Changing a nanobody against a GxxExxY protein

The target, a GxxExxY protein from Flaviaesturariibacter flavus: MDIEKIAADIVDAAITVHRALGPGLLESAYKLAFAREMELRGYKVDLEVPINYHYKGADLGKTYAMDVLINDLVPVEIKAADCFAPIHLAQTLTYLKLYDRRLGFLLNFNVVLMKEGIRRIVNNWHYQNAS

The starting nanobody binder, numbered sequentially rather than by an antibody scheme: QVQLVESGGGLVQAGGSLRLSCGASGTVGTLKSMGWYRQASGKQRELVASISSDGDTKYADSVKGRFTISRDNAKNTVYLQMNSLKPEDTAVYYCKAIWFDGSTIDIYWGQGTQVTVSS

Computed backbone of the complex, before any changes:
Amino acid sequence: MDIEKIAADIVDAAITVHRALGPGLLESAYKLAFAREMELRGYKVDLEVPINYHYKGADLGKTYAMDVLINDLVPVEIKAADCFAPIHLAQTLTYLKLYDRRLGFLLNFNVVLMKEGIRRIVNNWHYQNAS
Amino acid sequence: QVQLVESGGGLVQAGGSLRLSCGASGTVGTLKSMGWYRQASGKQRELVASISSDGDTKYADSVKGRFTISRDNAKNTVYLQMNSLKPEDTAVYYCKAIWFDGSTIDIYWGQGTQVTVSS
């Protein structure tokens, strides 16, 4: 599957969900609606995916959970906040580095225009080595 | 449940070569990537090279052209061929493996193997 096709569908799905639901709902409503929209487009969608970190034989438990994972490839974080904060972008980049993936999205649905709520996050390692 | 077994470290003269290997064992899900990180004394752990299940590779700039990562999918084993070694390559080298069982991502680190490059 072409990752840029996945990226284009993520953007279009986010816009479609925002048009249908509007701002002001709980984050969980957007997460479920976005997941359904991506499933209808033929993607594998996993929700609330825990990341377990094993340190020196110890299981540190579920330290992180990704909101959405598309086709085992693209993490998507869902927000319903007043604005993007630097910590949101940093969290998404951390997931990319932990899971060793090159592309992720941060989607904030609490916006007037959905294009302002979409942020593409690139892990420079994969971007530099992509063929 | 998953065990990472590293080998191939040691002492080598500058300009020499070493080959590291890391075998992953276990029954947890699909192995999504394996890679090598290193930590020199007093420094943060840094990526050296990784290879994904898709075959994508990535390298730290400091090792490009000298190091080659490869993978044997049948054995869940990753190798790091290190050529033209320099004293600054001296570090503990750690294997990292990432598994996904369809619901949970699990990240494992090996115990580390020392690589020492003498001038």
């Amino acid at each position: 599957m072409d990752i840029e096709k996945i990226a284009a569908d993520i953007v279009d799905a986010a816009i479609t969900v925002h048009r249908a639901l509007g701002p002001g709902l709980l984050e969980s409503a957007y997460k479920l609606a976005f997941a359904r929209e991506m499933e209808l487009r033929g993607y594998k969608v996993d929700l609330e995916v825990p990341i377990n970190y094993h340190y020196k034989g110890a299981d540190l438990g579920k330290t992180y959970a990704m909101d959405v994972l598309i086709n085992d490839l693209v993490p998507v974080e869902i927000k319903a906040a007043d604005c993007f904060a630097p910590i949101h972008l940093a969290q998404t980049l951390t997931y990319l580095k932990l899971y060793d993936r090159r592309l992720g999205f941060l989607l904030n649905f609490n916006v007037v225009l959905m294009k302002e709520g979409i942020r593409r996050i690139v892990n420079n390692w994969h971007y530099q080595n992509a063929s | 449940q998953v065990q990472l077994v590293e080998s191939g470290g040691g002492l080598v003269q500058a300009g020499g070569s070493l080959r590291l290997s890391c075998g992953a064992s276990g029954t947890v899900g699909t192995l999504k990537s394996m890679g090598w990180y290193r930590q020199a004394s007093g420094k943060q752990r840094e990526l050296v090279a990784s290879i994904s299940s898709d075959g994508d590779t990535k390298y730290a700039d400091s090792v490009k052209g000298r190091f080659t990562i490869s993978r044997d999918n049948a054995k869940n084993t990753v190798y790091l061929q290190m050529n033209s070694l320099k004293p600054e390559d001296t570090a503990v080298y750690y294997c990292k493996a990432i598994w996904f069982d369809g619901s949970t991502i699990d990240i494992y680190w090996g115990q580390g193997t020392q690589v020492t490059v003498s001038s």

The site spans the target's strand residues Pro50 to His54, nearby Asp46, Val49, Met66, Leu69 and Asp72, the stretch from Lys97 to Arg102, and a loop around Trp125. The binder's CDR3 pairs with the strand, while CDR1 and CDR2 reach toward target Asp100. All structures and outcomes here come from computation, not from experiment. Each candidate is made from the best design so far, the incumbent, and compared with it.

1. Q: What happens when the binder takes Gly102Asn and Tyr108Asp? A: The candidate scores below the incumbent. Binder Gly102 only grazes target Asp46, but binder Tyr108, also in CDR3, rests against target His54 and hydrogen-bonds to it. Aspartate offers much less surface than that ring, which may matter. The candidate cannot be placed reliably on the target, so its own contacts are unknown.

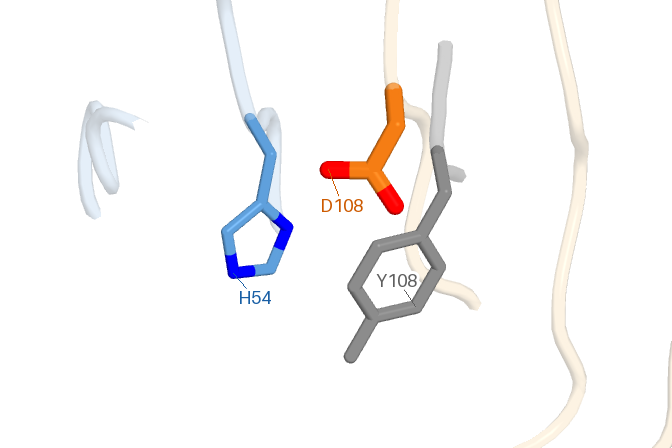
Tyr108Asp beside target His54, with the old side chain gray, the new one orange and target residues blue. Throughout, dashed lines are the polar contacts of just the one model drawn; the text follows the consensus of the predictions, so the two can differ.

2. Q: How do Ile107Thr and Tyr108Phe fare? A: Computed binding goes down. Binder Ile107 lies against target Ile51, Tyr53 and Leu98 while its backbone pairs with target Asn52 and His54. Threonine brings a smaller, polar side chain to this greasy patch, and phenylalanine lacks the hydroxyl of binder Tyr108. Either could be costly, but no dependable structure emerges to show it.

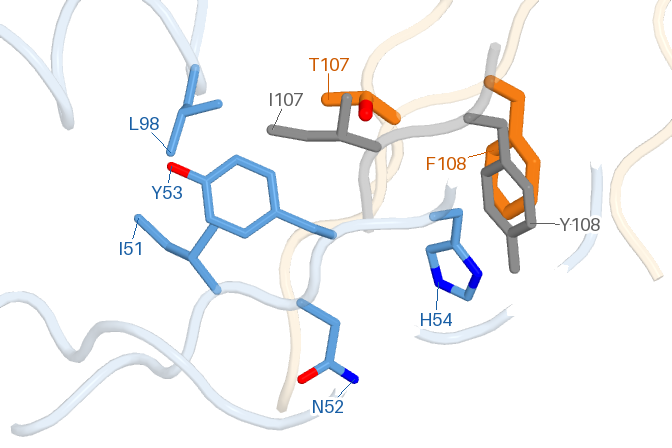
Ile107Thr and Tyr108Phe with target Ile51 to His54 and Leu98.

3. Q: What about Gly102Leu with Ile105Tyr? A: The pair is expected to reduce affinity. Binder Ile105 nestles among target Val49, Ile51, Met66 and Tyr99, and its backbone bonds to target Pro50 and Asn52. Tyrosine may fit that hydrophobic hollow poorly, and replacing glycine may restrict the CDR3 loop. Both are guesses, since the candidate's placement is uncertain.

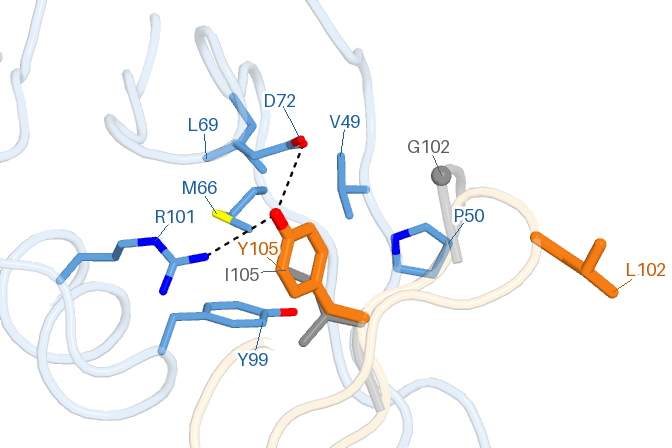
Ile105Tyr and Gly102Leu near target Val49, Pro50, Met66 and Tyr99.

4. Q: Where do Tyr59Ala and Thr104Ile leave the design? A: It scores below the incumbent, and its position on the target is unresolved. In CDR2, binder Tyr59 only brushes target Asn129; in CDR3, binder Thr104 leans on target Pro50 and Asn52. Isoleucine keeps threonine's branching but drops its hydroxyl. These contacts do not explain the loss.

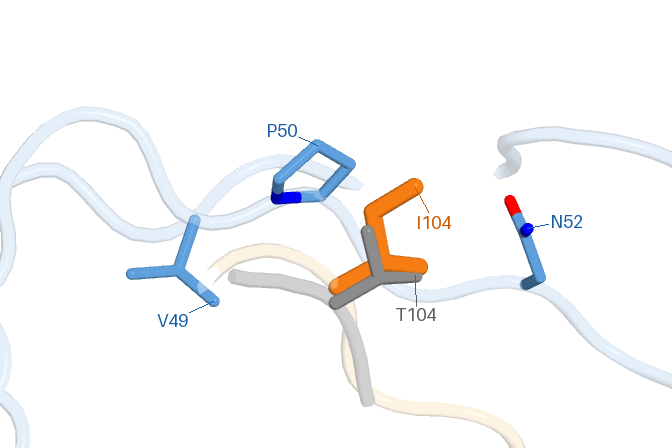
Thr104Ile next to target Val49, Pro50 and Asn52.

5. Q: What follows from Ser33His and Ile105Val? A: Computed binding goes down, with no trustworthy model of the complex. Binder Ser33 in CDR1 hydrogen-bonds to target Asp100, a geometry the bulkier histidine may not reproduce. Valine is a carbon short of isoleucine and could fill the hollow by target Met66 less well.

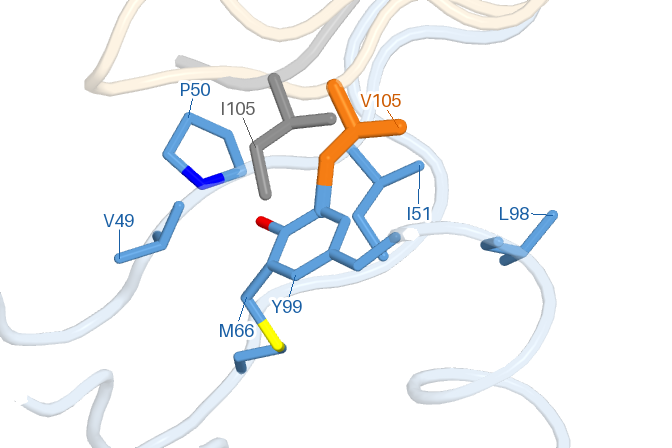
Ile105Val among target Val49, Ile51, Met66 and Tyr99.

6. Q: How does the binder respond to Asp54Glu and Phe100Trp? A: This candidate scores below the incumbent. Binder Asp54 in CDR2 has no lasting partner here, whereas binder Phe100 in CDR3 sits against target Asp46, Val49, Leu69 and Asp72. Tryptophan's larger ring system may be awkward there, though the predicted complex is too uncertain to tell.

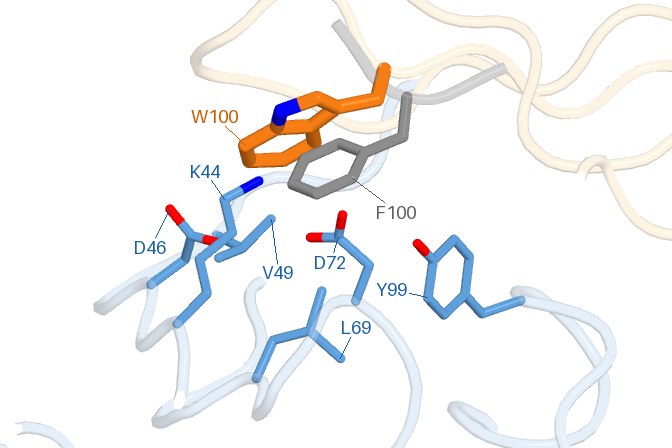
Phe100Trp facing target Asp46, Val49, Leu69 and Asp72.

7. Q: What do Thr104Phe and Ile105Leu do? A: They are expected to reduce affinity, and no clear binding arrangement appears. Phenylalanine adds considerable bulk where binder Thr104 meets target Pro50 and Asn52. Leucine matches isoleucine in size but lacks the branch next to the backbone that tends to favor a strand, so shape may matter at binder position 105.

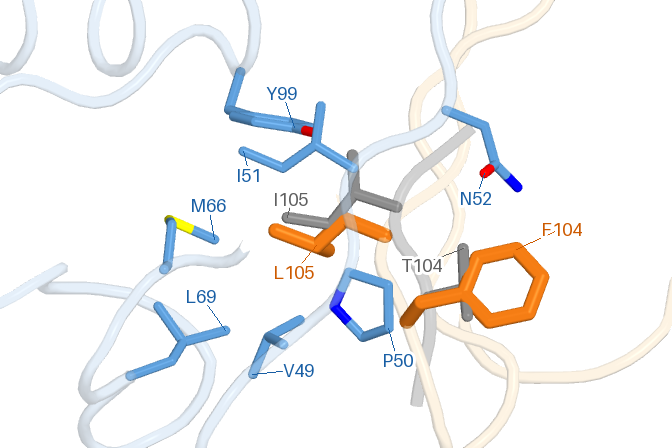
Ile105Leu and Thr104Phe along target Val49 to Asn52, with Met66 and Tyr99.

8. Q: And Asp106Gly with Tyr108Thr? A: Computed binding goes down. Binder Asp106 hydrogen-bonds to target Asn52 and His54. Glycine has no side chain for that job and may loosen the strand, while threonine removes the ring that covers target His54. With the candidate's placement in doubt, both explanations remain inferences.

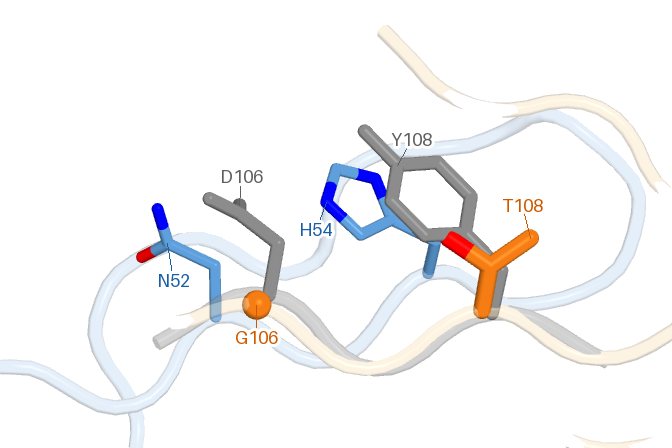
Asp106Gly and Tyr108Thr, laid onto the incumbent's pose, beside target Asn52 and His54.

9. Q: What comes of Asp56Phe and Ile98Val? A: The candidate scores above the incumbent and replaces it. In CDR2, binder Asp56 has no consistent contact, but phenylalanine there lies against target Arg102, whose flat charged group suits an aromatic ring. In CDR3, binder Val98 keeps isoleucine's contact with target Tyr99 and gives up the one with target Asp100, which now forms a salt bridge with binder Lys96. Binder Leu47 loses touch with target Trp125. The new contacts plausibly outweigh the lost ones, though neither change can be credited alone.

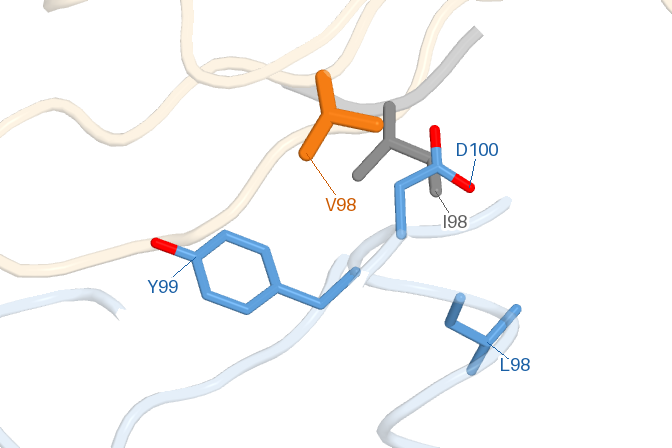
Ile98Val near target Leu98, Tyr99 and Asp100.

10. Q: How do Ser103Lys and Asp106Glu compare? A: They are expected to enhance affinity, and both are carried forward. Binder position 103 only skims target Val49 and Pro50, before and after. In the current incumbent, binder Asp106 hydrogen-bonds only to target Asn52. The longer glutamate bonds to target Asn52 and His54 and also rests against the asparagine, making its extra reach the likelier, though unproven, cause.

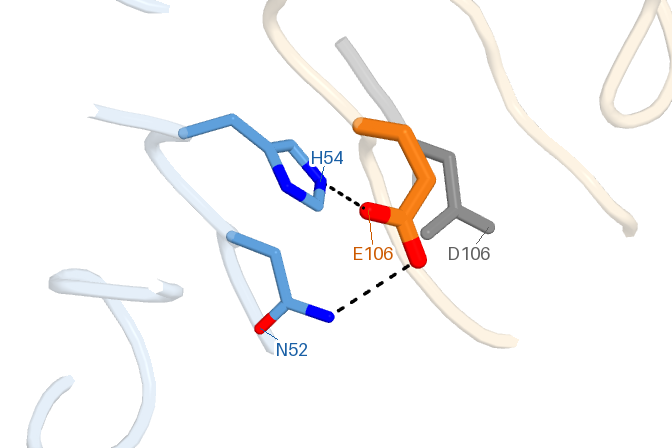
Asp106Glu with target Asn52 and His54.

11. Q: What is the effect of Lys58Tyr and Ile107Leu? A: Computed binding goes down, so the incumbent stays. Binder Lys58 in CDR2 lies along target Trp125, whereas tyrosine merely grazes target His126. Binder Leu107 preserves the backbone pairing and the contacts with target Tyr53 and Leu98, but loses target Ile51. The salt bridge from binder Lys96 to target Asp100 also disappears. Poorer packing at either position could contribute.

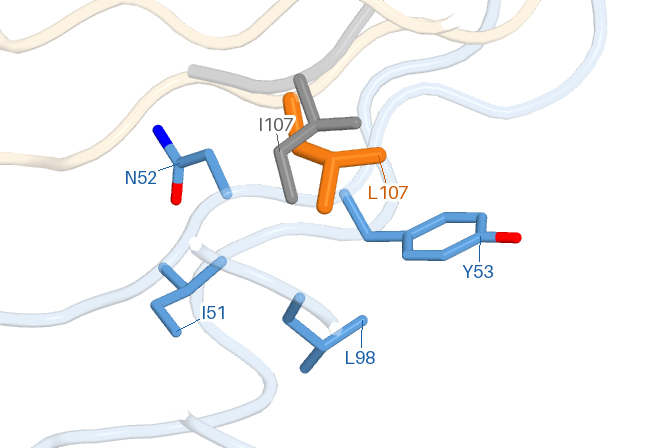
Ile107Leu among target Ile51, Asn52, Tyr53 and Leu98.

12. Q: What if the changes are Lys58Val and Phe100Ala? A: The candidate scores far below the incumbent and cannot be positioned with confidence. Valine lacks the long chain that binder Lys58 lays on target Trp125, and alanine removes the ring covering target Val49 and Leu69. Shrinking both side chains probably strips away useful contact at separate parts of the site.

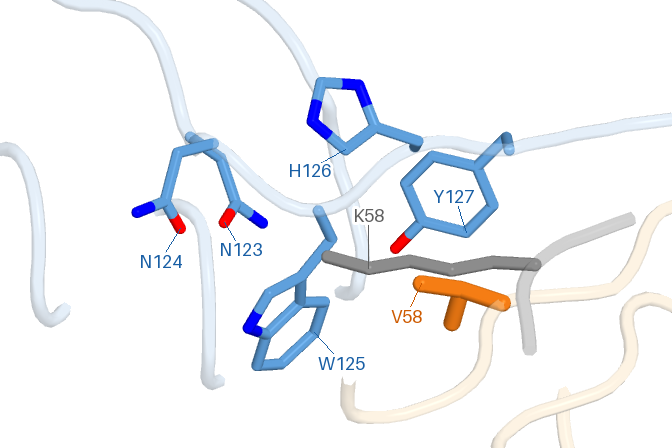
Lys58Val beside the target loop from Asn123 to Tyr127.

13. Q: How does Phe100Trp fare alongside Ile105Met? A: A large reduction in affinity is expected. Binder Trp100 keeps phenylalanine's contacts and adds a hydrogen bond to target Asp72. Binder Met105 holds the backbone pairing and still meets target Tyr99, but loses target Val49, Ile51 and Met66. Binder Lys32 also slips off target Tyr99. The poorly filled hollow seems the likeliest cause, although tryptophan also features in candidate 6 and cannot be cleared.

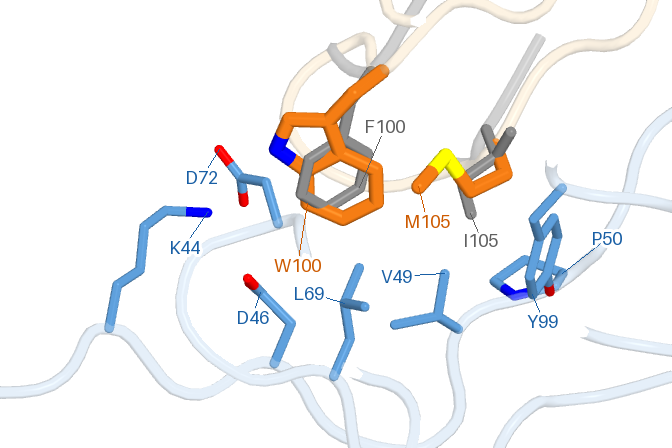
Ile105Met and Phe100Trp near target Asp46, Val49, Leu69, Asp72 and Tyr99.

14. Q: What results from Ser50Met and Phe100Tyr? A: Computed binding goes up, and this becomes the incumbent. In CDR2, binder Ser50 hardly reaches target Trp125, while the longer, nonpolar methionine settles against it. Binder Tyr100 retains the ring's contacts with target Val49, Leu69 and Asp72 and hydrogen-bonds to target Asp46, suiting a greasy patch with an acidic rim. Binder Lys32 gains contact with target Arg101, and binder Ile69 gains a backbone hydrogen bond to target Gln128. Either change, or both, may be responsible.

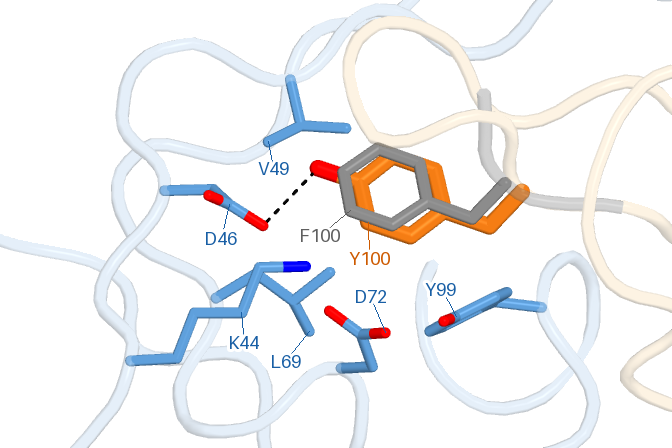
Phe100Tyr with target Asp46, Val49, Leu69 and Asp72.

15. Q: What do Asp54Asn and Tyr100Gln bring? A: This candidate scores far below the incumbent. By now binder Asp54 forms a salt bridge with target Arg102, and neutral asparagine finds no stable partner. Binder Gln100 hydrogen-bonds to target Asp72 and Tyr99 but gives up the ring's packing and the bond to target Asp46. Binder Lys32 loses its salt bridge with target Asp72 and its contact with target Arg101. The new polar bonds apparently cannot repay these losses.

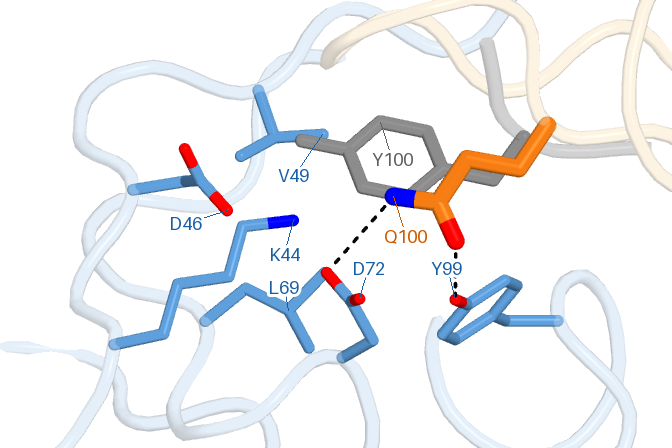
Tyr100Gln near target Asp46, Val49, Leu69, Asp72 and Tyr99.

The best design is candidate 14, which carries Ser50Met, Asp56Phe, Ile98Val, Phe100Tyr, Ser103Lys and Asp106Glu. It scores far above the starting nanobody, and its interface is predicted with moderate confidence.

Its sequence: QVQLVESGGGLVQAGGSLRLSCGASGTVGTLKSMGWYRQASGKQRELVAMISSDGFTKYADSVKGRFTISRDNAKNTVYLQMNSLKPEDTAVYYCKAVWYDGKTIEIYWGQGTQVTVSS

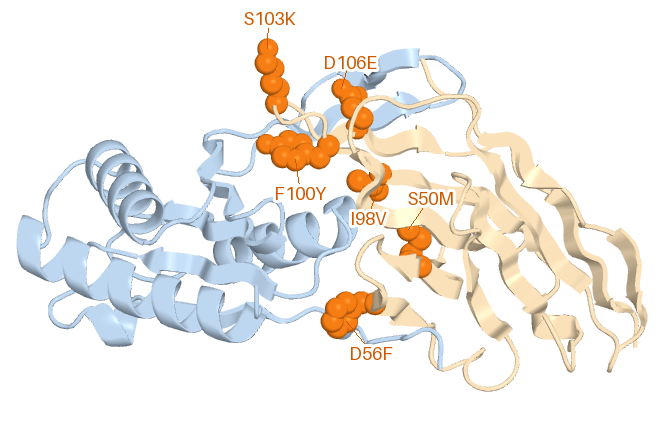
The whole final complex, with the target pale blue, the binder pale orange and side chains that differ from the start as orange spheres.

What does this target want? Every candidate pairs two changes, so preferences at single positions are inferences. The predictions favor a CDR3 strand paired with target Pro50 to His54, with isoleucine at binder positions 105 and 107 to fill the adjoining hydrophobic patches. They favor glutamate at binder 106 for target Asn52 and His54, and keeping binder Tyr108 and Trp109 against target His54 and Tyr53. At binder 100, tyrosine fares best, covering target Val49 and Leu69 while bonding to target Asp46.

Around that core, the predictions favor long side chains, binder Met50 and Lys58, against target Trp125, and binder Phe56 and Asp54 at target Arg102. Binder Lys32 and Lys96 complement target Asp72 and Asp100, with binder Val98 touching target Tyr99.

The changes to avoid, on this computed evidence, are replacing either strand isoleucine, even with a similar hydrophobic residue, putting alanine, glutamine or tryptophan at binder 100, and removing the side chains that engage target His54, Arg102 or Trp125.